The target is a bacterial CGGC domain-containing protein.

Target sequence: MNIAVLSCKNIKDETCLGCQRCLMAFDKKEGEFERYKGTDAKLRALLHCGGCPGTSPIIRLVNLKAWMGLTKETIDVIHIGTCLLDNCPYKDTIISKVKAKAGVEVIEGSHPYRPADIFGA

Starting minibinder sequence: SFLMEHLNLFLKRFGAERFNLVKIEDLYVSLQLKEDLSIYVFIIADESDPDEPILGINYYELLFEDKSPESVVEKVAYEVKALN

Modelled complex:
């Protein structure tokens, strides 16, 4: 089972420094990756949306398919990254396009590493 | 289709004889540069919005995108010295 994560371009290399939180969460099977405990699932791609307002998520997913086609592999599940869900004002449009064109399961969320409330628990 | 029109314009501009045809799929065509077999070229179309298609070319580690095949091909010609 081959997994891809669609991330926010503005966060991917600014805050996450190459999607480190997604890589760690997948290795530990935490957050939305908890579903892969006890499976042979592999994280195969970490790609971004193309930039605001979600310019090219479909082109980039097709590009990924083209690369993986060279080794006769494909993506089985796409995760919409936590960074995109939490921070992107265009997320509804991006998610709608991806769900309409992906042809595979689309899961909203990736890593669980969100800040605690400053004034709460 | 927009994909085949896009492919034909690319091959006309850069020379069809320079590329091996590796694969044809519904959304992309994969080519390989004969001069350097480590270089793949992907000709890509996003027709999810028929009023605003998006066209792409991936050459090695570079991705070029635009709304028309002519514009994408010109971006490749401008940026990729190996094809000129």
């Amino acid at each position: 089972m081959n997994i891809a994560v669609l991330s926010c371009k503005n966060i991917k290399d600014e805050t996450c420094l190459g999607c480190q939180r997604c890589l760690m969460a997948f290795d530990k099977k935490e957050g939305e990756f908890e579903r892969y405990k006890g499976t042979d699932a592999k994280l195969r791609a970490l790609l971004h949306c193309g930039g605001c307002p979600g310019t090219s998520p479909i082109i980039r997913l097709v590009n990924l398919k083209a690369w993986m086609g060279l080794t006769k592999e494909t993506i089985d599940v796409i995760h919409i990254g936590t960074c995109l869900l939490d921070n992107c004002p265009y997320k509804d449009t991006i998610i709608s396009k991806v769900k309409a064109k992906a042809g595979v399961e689309v899961i909203e969320g990736s890593h669980p590493y969100r800040p605690a409330d400053i004034f709460g628990a | 289709s927009f994909l085949m029109e896009h492919l034909n314009l690319f091959l006309k501009r850069f020379g069809a004889e320079r590329f091996n045809l590796v694969k044809i799929e519904d959304l992309y065509v994969s080519l390989q540069l004969k001069e350097d077999l480590s270089i793949y070229v992907f000709i890509i179309a996003d027709e999810s919005d028929p009023d605003e298609p998006i066209l792409g070319i991936n050459y090695y580690e570079l991705l070029f995108e635009d709304k028309s095949p002519e514009s994408v091909v010109e971006k490749v010609a401008y940026e990729v010295k190996a094809l000129n």

All structures and outcomes here are computed predictions about the binding interface, not measurements.

## Mutant 1: position 40

The binder's Tyr40, on strand 3, rests against the target's Leu70. Is a mutant taking tyrosine 40 to aspartate worth synthesizing for tighter binding?

Probably not; predicted binding looks unchanged, and the starting sequence remains the working design. Asp40 still meets Leu70, which suggests that this contact does not need an aromatic ring.

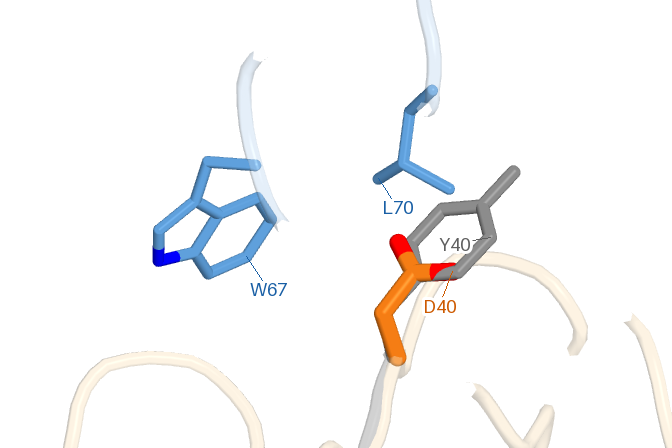
Tyrosine 40 to aspartate, with the old side chain gray, the new one orange, and the target's Trp67 and Leu70 blue. Each close-up shows one of several predicted models, with close polar atoms joined by dashes; some don't hold up in repeat predictions, and the text doesn't count them.

## Mutant 2: position 56

On binder strand 4, Gly56 only grazes the target's Ile59. Does a mutant taking glycine 56 to asparagine bind the target better or worse than the working design?

Much worse; predicted binding drops sharply, and glycine stays. The mutant cannot be placed reliably on the target. One possible reason is that there is little room for a side chain so close to Ile59.

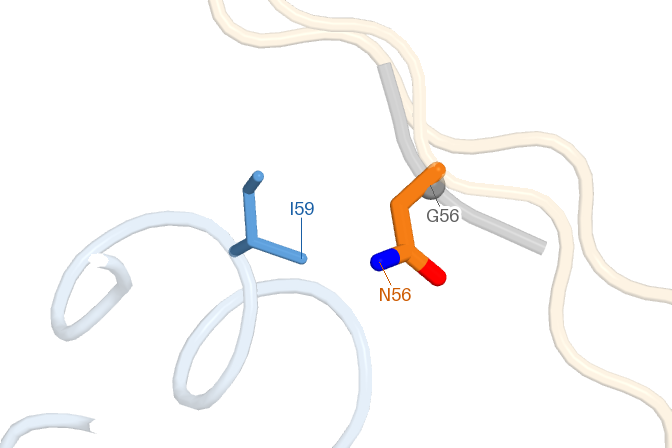
Glycine 56 to asparagine, beside the target's Ile59.

## Mutant 3: position 27

Leu27, in a binder loop, lies against the target's Val62. Is leucine 27 to valine worth pursuing?

Not for binding, which is predicted to be about the same, so leucine stays. Val27 also reaches Val62, and a smaller hydrophobic side chain appears to suffice.

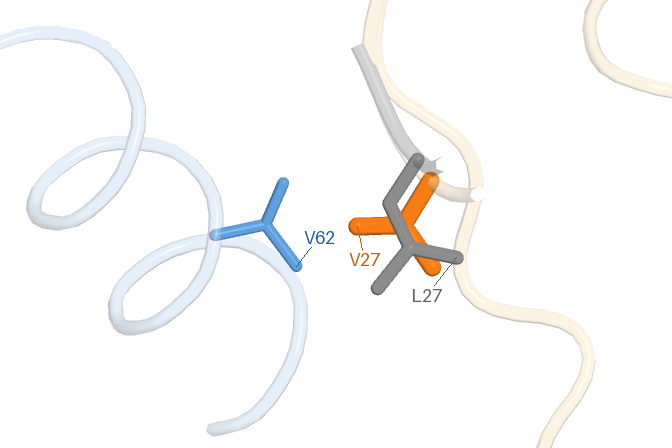
Leucine 27 to valine, beside the target's Val62.

## Mutant 4: positions 42, 46, 54 and 60

This mutant takes phenylalanine 42 to lysine, aspartate 46 to valine, isoleucine 54 to threonine and tyrosine 60 to alanine. In the working design, Phe42 contacts the target's Ala66, Trp67 and Leu70, Asp46 its Ile58 and Ile59, and Ile54 its Ile59, while Tyr60 skims its Trp67. Does binding survive intact?

No, it is predicted to weaken greatly, and none of the mutations is kept. No dependable bound arrangement emerges. A charged lysine on a hydrophobic patch is a plausible cause, but its effect cannot be separated from the others.

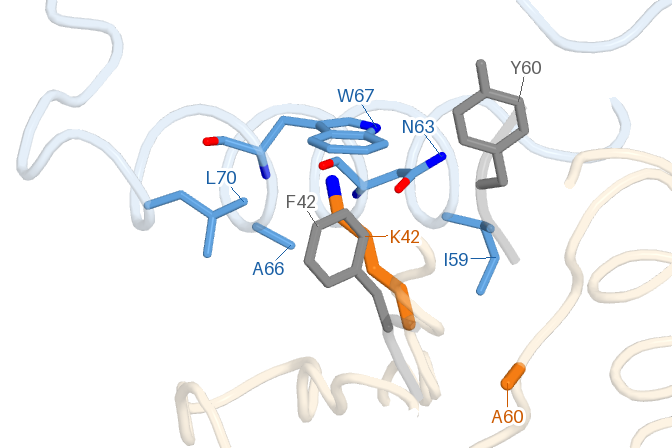
Phenylalanine 42 to lysine and tyrosine 60 to alanine, overlaid on the working design's pose with the target's Ile59, Asn63, Ala66, Trp67 and Leu70.

## Mutant 5: positions 28 and 30

On binder strand 2, Tyr28 lies across the target's Val62, Lys65 and Ala66, and Ser30 just reaches its Leu70. Does changing tyrosine 28 to valine and serine 30 to leucine give a stronger binder?

No, a far weaker one is predicted, and both mutations are dropped. The mutant has no convincing position on the target. Valine probably cannot cover the stretch of helix that the ring does, though the bulkier Leu30 may also interfere.

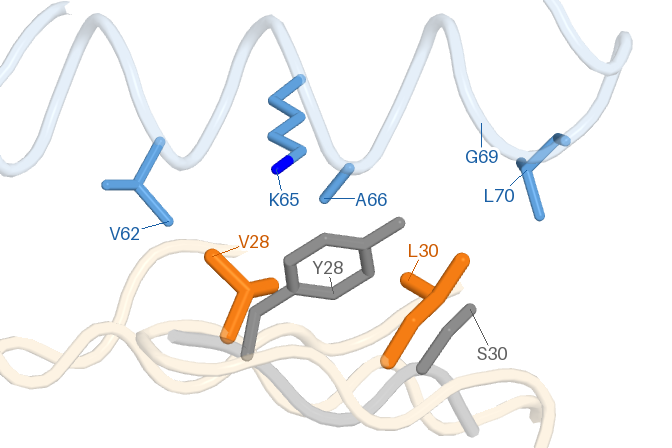
Tyrosine 28 to valine and serine 30 to leucine, overlaid on the working design's pose with the target's Val62, Lys65, Ala66 and Leu70.

## Mutant 6: positions 28, 54, 55 and 63

The mutations are tyrosine 28 to alanine, isoleucine 54 to proline, leucine 55 to tyrosine and leucine 63 to phenylalanine. The binder's Tyr28 covers the target's Val62, Lys65 and Ala66. Its Ile54 and, faintly, Leu55 touch the target's Ile59, and its Leu63 meets the target's Ile59 and Arg60. If built, would this mutant beat the working design?

Probably not; it is expected to fall far short and is set aside. Its bound structure is uncertain. Losing the ring at 28 or putting proline in a strand could each hurt, but no single mutation can be blamed.

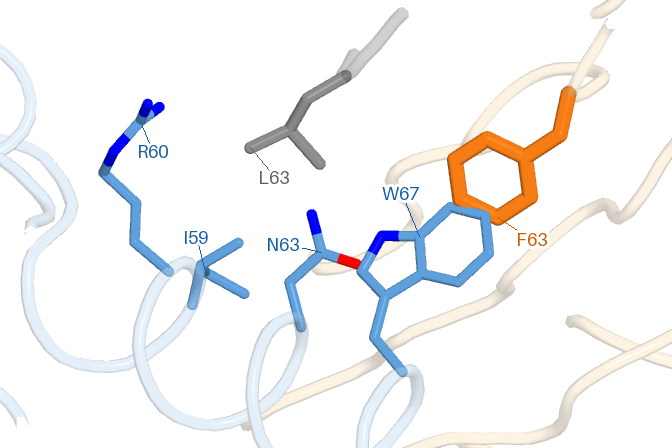
Leucine 63 to phenylalanine, overlaid on the working design's pose with the target's Ile59, Arg60, Asn63 and Trp67.

## Mutant 7: position 42

Phe42, on binder strand 3, presses against the target's Ala66, Trp67 and Leu70. Is phenylalanine 42 to leucine worth making if the goal is tighter binding?

No, it is predicted to bind worse, so phenylalanine stays. The new contacts cannot be assigned reliably. Since leucine is also hydrophobic, the size or flat shape of the ring likely matters.

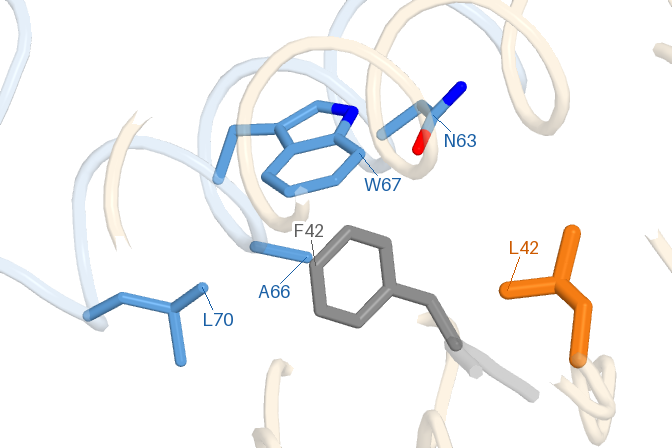
Phenylalanine 42 to leucine, overlaid on the working design's pose with the target's Asn63, Ala66, Trp67 and Leu70.

## Mutant 8: position 46

Further along strand 3, the binder's Asp46 sits against the target's Ile58 and Ile59. Would aspartate 46 to methionine bind better or worse?

Far worse, by prediction, and aspartate is retained. Methionine might seem a natural partner for isoleucines, yet no trustworthy complex results. The contacts do not explain this; aspartate's short length or its charge may be important.

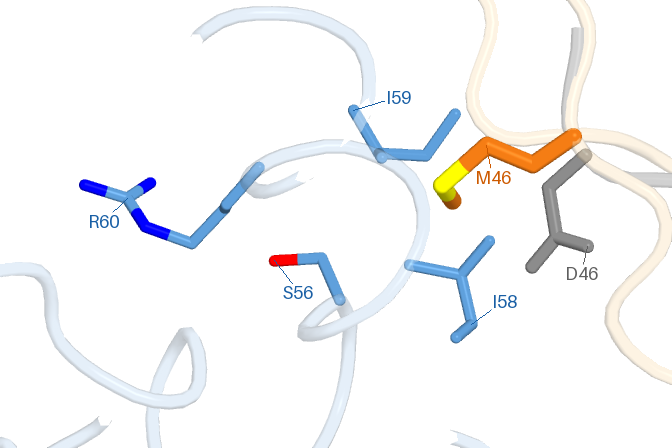
Aspartate 46 to methionine, overlaid on the working design's pose with the target's Ser56, Ile58, Ile59 and Arg60.

## Mutant 9: position 60

Tyr60, in a binder loop, makes only glancing contact with the target's Trp67. Is tyrosine 60 to aspartate worth pursuing for binding?

Yes, it is predicted to bind better, and Asp60 enters the working design. It too only skims Trp67, and the hydrogen bond from the binder's Asn58 to that tryptophan disappears. These contacts do not account for the gain, though a small charged residue may suit a loop at the interface's edge.

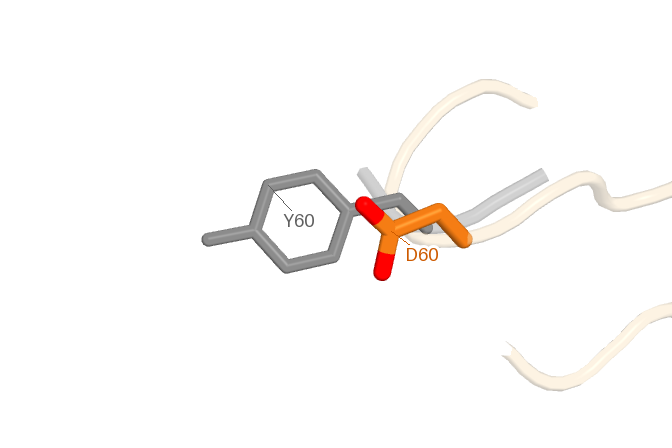
Tyrosine 60 to aspartate, with no target residue near enough to be drawn.

## Mutant 10: position 55

Leu55, on binder strand 4, brushes the target's Ile59. Does binding come through leucine 55 to tyrosine intact?

No, predicted binding weakens severely, and the mutation is not kept here. No reliable placement on the target is found. So faint a contact hardly explains the loss; the larger ring may fit poorly among its present neighbours in the binder.

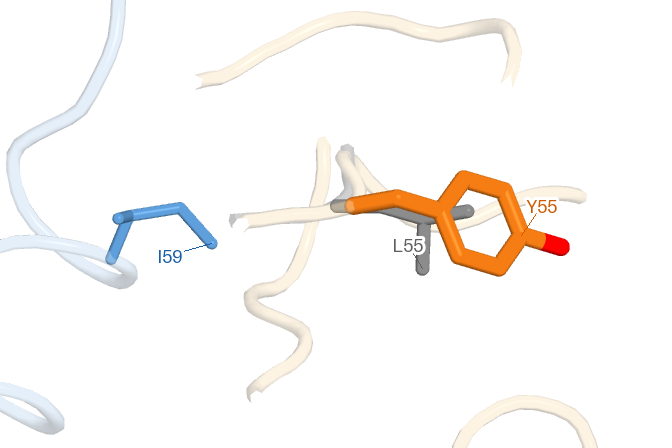
Leucine 55 to tyrosine, overlaid on the working design's pose beside the target's Ile59.

## Mutant 11: position 42

With Asp60 in place, the binder's Phe42 still spans the target's Ala66, Trp67 and Leu70. Does phenylalanine 42 to isoleucine make a stronger binder?

No, it is computed to be weaker, and the working design stands. Ile42 holds on to Ala66 and Trp67 but loses Leu70, suggesting that it covers the patch less fully. The binder's Asn58 regains its hydrogen bond to the target's Trp67, apparently without making up the difference.

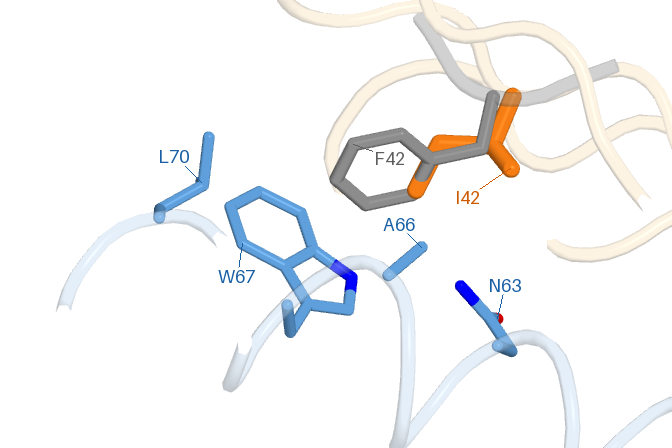
Phenylalanine 42 to isoleucine, facing the target's Asn63, Ala66, Trp67 and Leu70.

## Mutant 12: positions 30 and 47

The binder's Ser30 grazes the target's Leu70, while its loop residue Glu47 has no lasting contact with the target. Would a mutant with serine 30 to threonine and glutamate 47 to aspartate beat the working design?

Most likely, yes; predicted binding improves, and both mutations are carried forward. Thr30 remains marginal at Leu70, but Asp47 forms a salt bridge with the target's Lys101. The shorter acid may hold its charge in a better place, although neither mutation is tested alone.

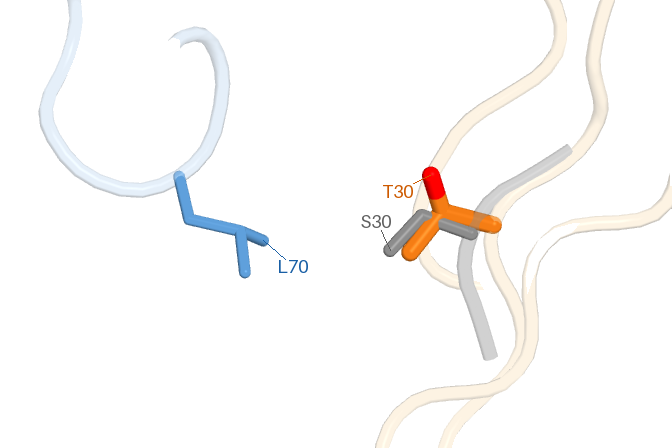
Serine 30 to threonine, near the target's Leu70.

## Mutant 13: position 54

Ile54, on binder strand 4, now contacts the target's Ser56 and Ile59. Is isoleucine 54 to leucine worth synthesizing for tighter binding?

Probably not; modelled binding is about level, and isoleucine stays. Leu54 reaches the same residues, so the branching of this aliphatic side chain seems to matter little.

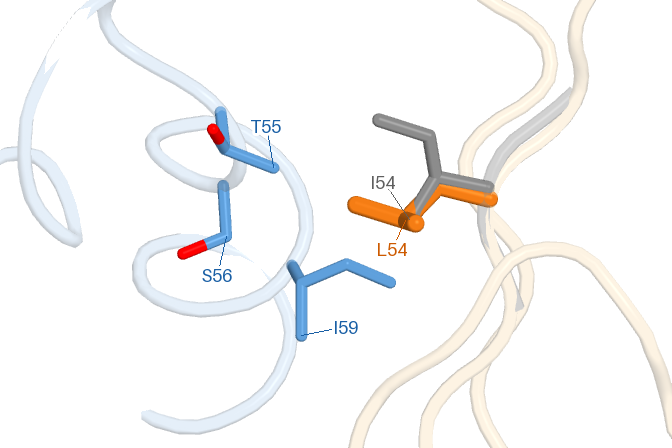
Isoleucine 54 to leucine, beside the target's Thr55, Ser56 and Ile59.

## Mutant 14: position 42

In the working design, which now carries Thr30, Asp47 and Asp60, Phe42 rests on the target's Ala66 and Trp67. In this setting, does phenylalanine 42 to leucine bind better or worse?

Much worse; computed binding falls steeply, and the ring is kept. Leu42 contacts the target's Asn63 and Ala66 but no longer its Trp67. Leucine is probably a poor substitute for an aromatic ring against tryptophan.

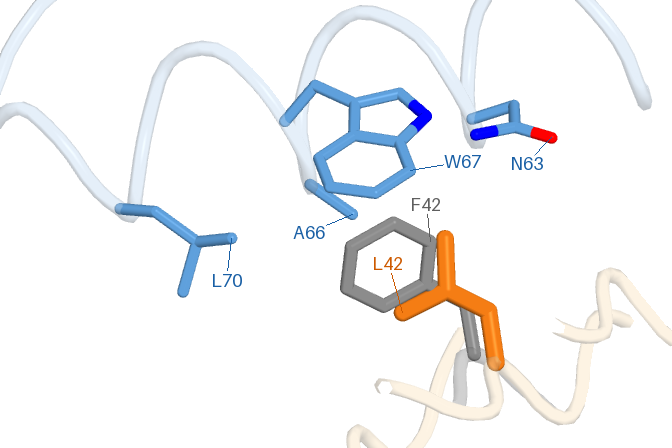
Phenylalanine 42 to leucine, facing the target's Asn63, Ala66, Trp67 and Leu70.

## Mutant 15: position 65

Glu65, on binder strand 5, lightly touches the target's Thr55, Ser56 and Ile59. Is glutamate 65 to aspartate worth following up?

Not for binding; the prediction is essentially unchanged, and glutamate stays. Asp65 settles against Ile59, but a charged group presumably gains little from a hydrophobic neighbour.

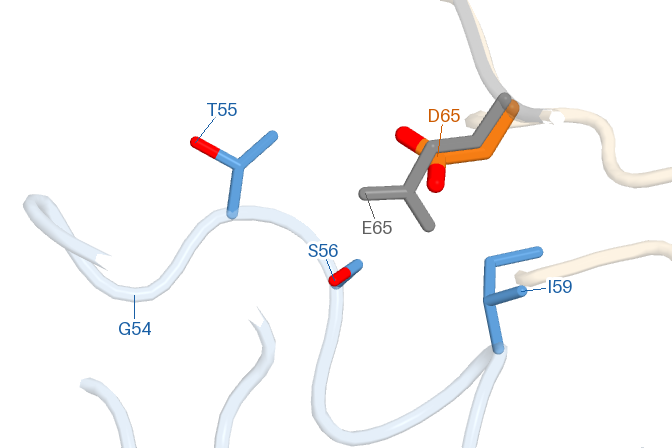
Glutamate 65 to aspartate, near the target's Gly54, Thr55, Ser56 and Ile59.

## Mutant 16: positions 29, 42, 55 and 65

This mutant combines valine 29 to alanine, phenylalanine 42 to isoleucine, leucine 55 to tyrosine and glutamate 65 to asparagine. The binder's Val29, on strand 2, makes no consistent target contact, and its Phe42 lies on the target's Ala66 and Trp67. Leu55 grazes the target's Ile59, and Glu65 its Thr55, Ser56 and Ile59. Does binding survive intact?

Yes, and it is predicted to improve, so all four mutations join the working design. Ala29 stays clear of the target, Ile42 keeps Ala66 and Trp67, Tyr55 brushes Ile59, and Asn65 skims Thr55 and Ser56. The binder's Asn58 gains a hydrogen bond to the target's Trp67.

Ile42 and Tyr55 each fare poorly alone in an earlier working design, so context seems to matter. Perhaps the smaller Ala29 makes room for Tyr55 within the binder, but the contacts do not establish this or single out any mutation.

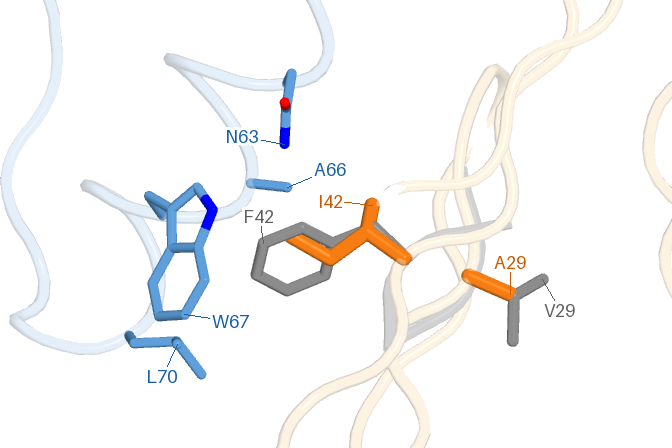
Phenylalanine 42 to isoleucine and valine 29 to alanine, with the target's Asn63, Ala66, Trp67 and Leu70.

## Mutant 17: positions 44 and 54

Ile44, on binder strand 3, nestles against the target's Ile59, Val62 and Asn63, and the binder's Ile54 also meets Ile59. Does changing isoleucine 44 to alanine and isoleucine 54 to tyrosine give a stronger binder?

No, it is predicted to be weaker, and neither mutation is kept. Ala44 scarcely reaches Ile59 and Val62, while Tyr54 lies against the target's Thr55 and Ser56 instead of Ile59. Both mutations loosen the packing around Ile59, which likely explains the loss.

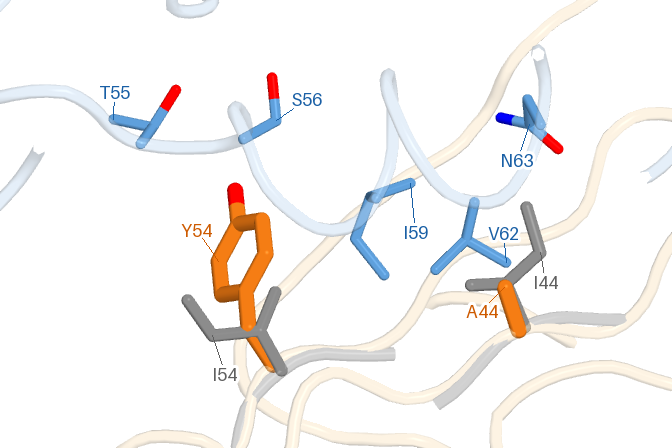
Isoleucine 54 to tyrosine and isoleucine 44 to alanine, with the target's Thr55, Ser56, Ile59, Val62 and Asn63.

## Mutant 18: positions 42 and 48

The binder's Ile42 contacts the target's Ala66 and Trp67, and its loop residue Ser48 lies against the target's Lys97 and Lys101. Would a mutant with isoleucine 42 to proline and serine 48 to aspartate outdo the working design?

Probably not; it is predicted to fall far behind and is discarded. No credible bound structure emerges. An acid near lysines looks reasonable, whereas proline lacks a backbone hydrogen-bond donor and may distort strand 3. Proline is thus the likelier cause, though the two effects are not separated.

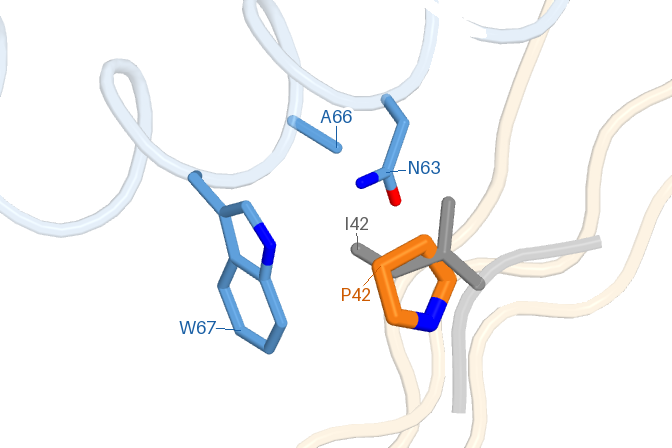
Isoleucine 42 to proline, overlaid on the working design's pose with the target's Asn63, Ala66 and Trp67.

## Mutant 19: position 42

The binder's Ile42 still sits on the target's Ala66 and Trp67. Is isoleucine 42 to phenylalanine worth synthesizing for tighter binding?

Yes, likely so; predicted binding improves, and the mutation is kept. Phe42 extends to the target's Leu70 while holding Ala66 and Trp67, and the binder's Leu63 picks up the target's Asn63. The target's Trp67 loses its contact with the binder's Tyr40 and its hydrogen bond with the binder's Asn58. Fuller coverage of the hydrophobic patch appears to outweigh those losses.

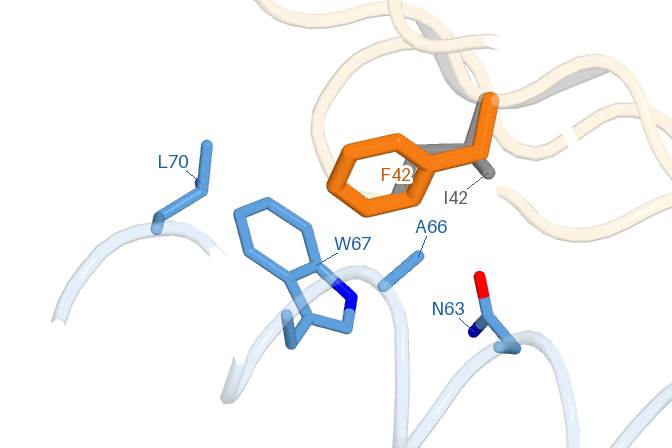
Isoleucine 42 to phenylalanine, facing the target's Asn63, Ala66, Trp67 and Leu70.

## The final design

Mutant 19 is the best of the series and is predicted to bind far better than the start. It differs from the starting binder by carrying Ala29, Thr30, Asp47, Tyr55, Asp60 and Asn65.

Final sequence: SFLMEHLNLFLKRFGAERFNLVKIEDLYATLQLKEDLSIYVFIIADDSDPDEPIYGINYDELLFNDKSPESVVEKVAYEVKALN

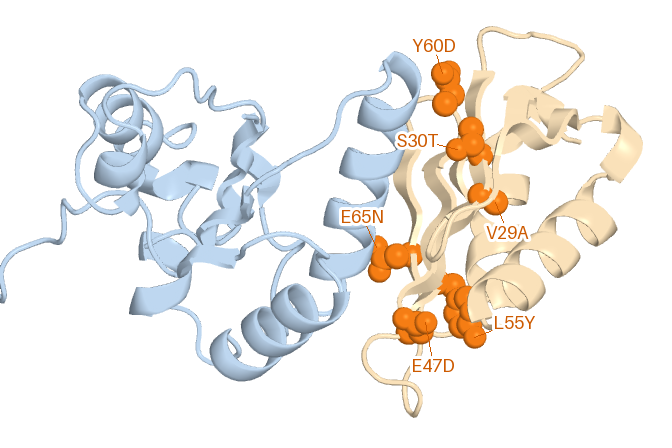
The whole final complex, with the target pale blue, the binder pale orange, and side chains that differ from the start as orange spheres.

## What this target wants from a binder

The predictions favor strands that lay hydrophobic side chains along the target's helical surface from Ile58 to Leu70. Binder position 42 does best with phenylalanine, over the target's Ala66, Trp67 and Leu70. Tyrosine at 28 and isoleucine at 44 cover the area around the target's Val62, although the evidence for both comes from combined mutations. Position 54 accepts isoleucine or leucine against the target's Ile59, position 27 accepts leucine or valine, and position 40 does not appear to need its ring.

Around this core, the predictions favor aspartate at binder positions 46 and 60, and also at 47, where it arrives together with Thr30 and pairs with the target's Lys101. The hydrogen bond between the binder's Asn58 and the target's Trp67 comes and goes without tracking the outcome.

The binder changes they disfavor are leucine or isoleucine at 42, methionine at 46, asparagine in place of Gly56, and tyrosine at 55 without companion mutations. Combinations that put proline in a strand, place lysine at 42, or shrink the side chain at 28 or 44 are also predicted to weaken binding and are best avoided.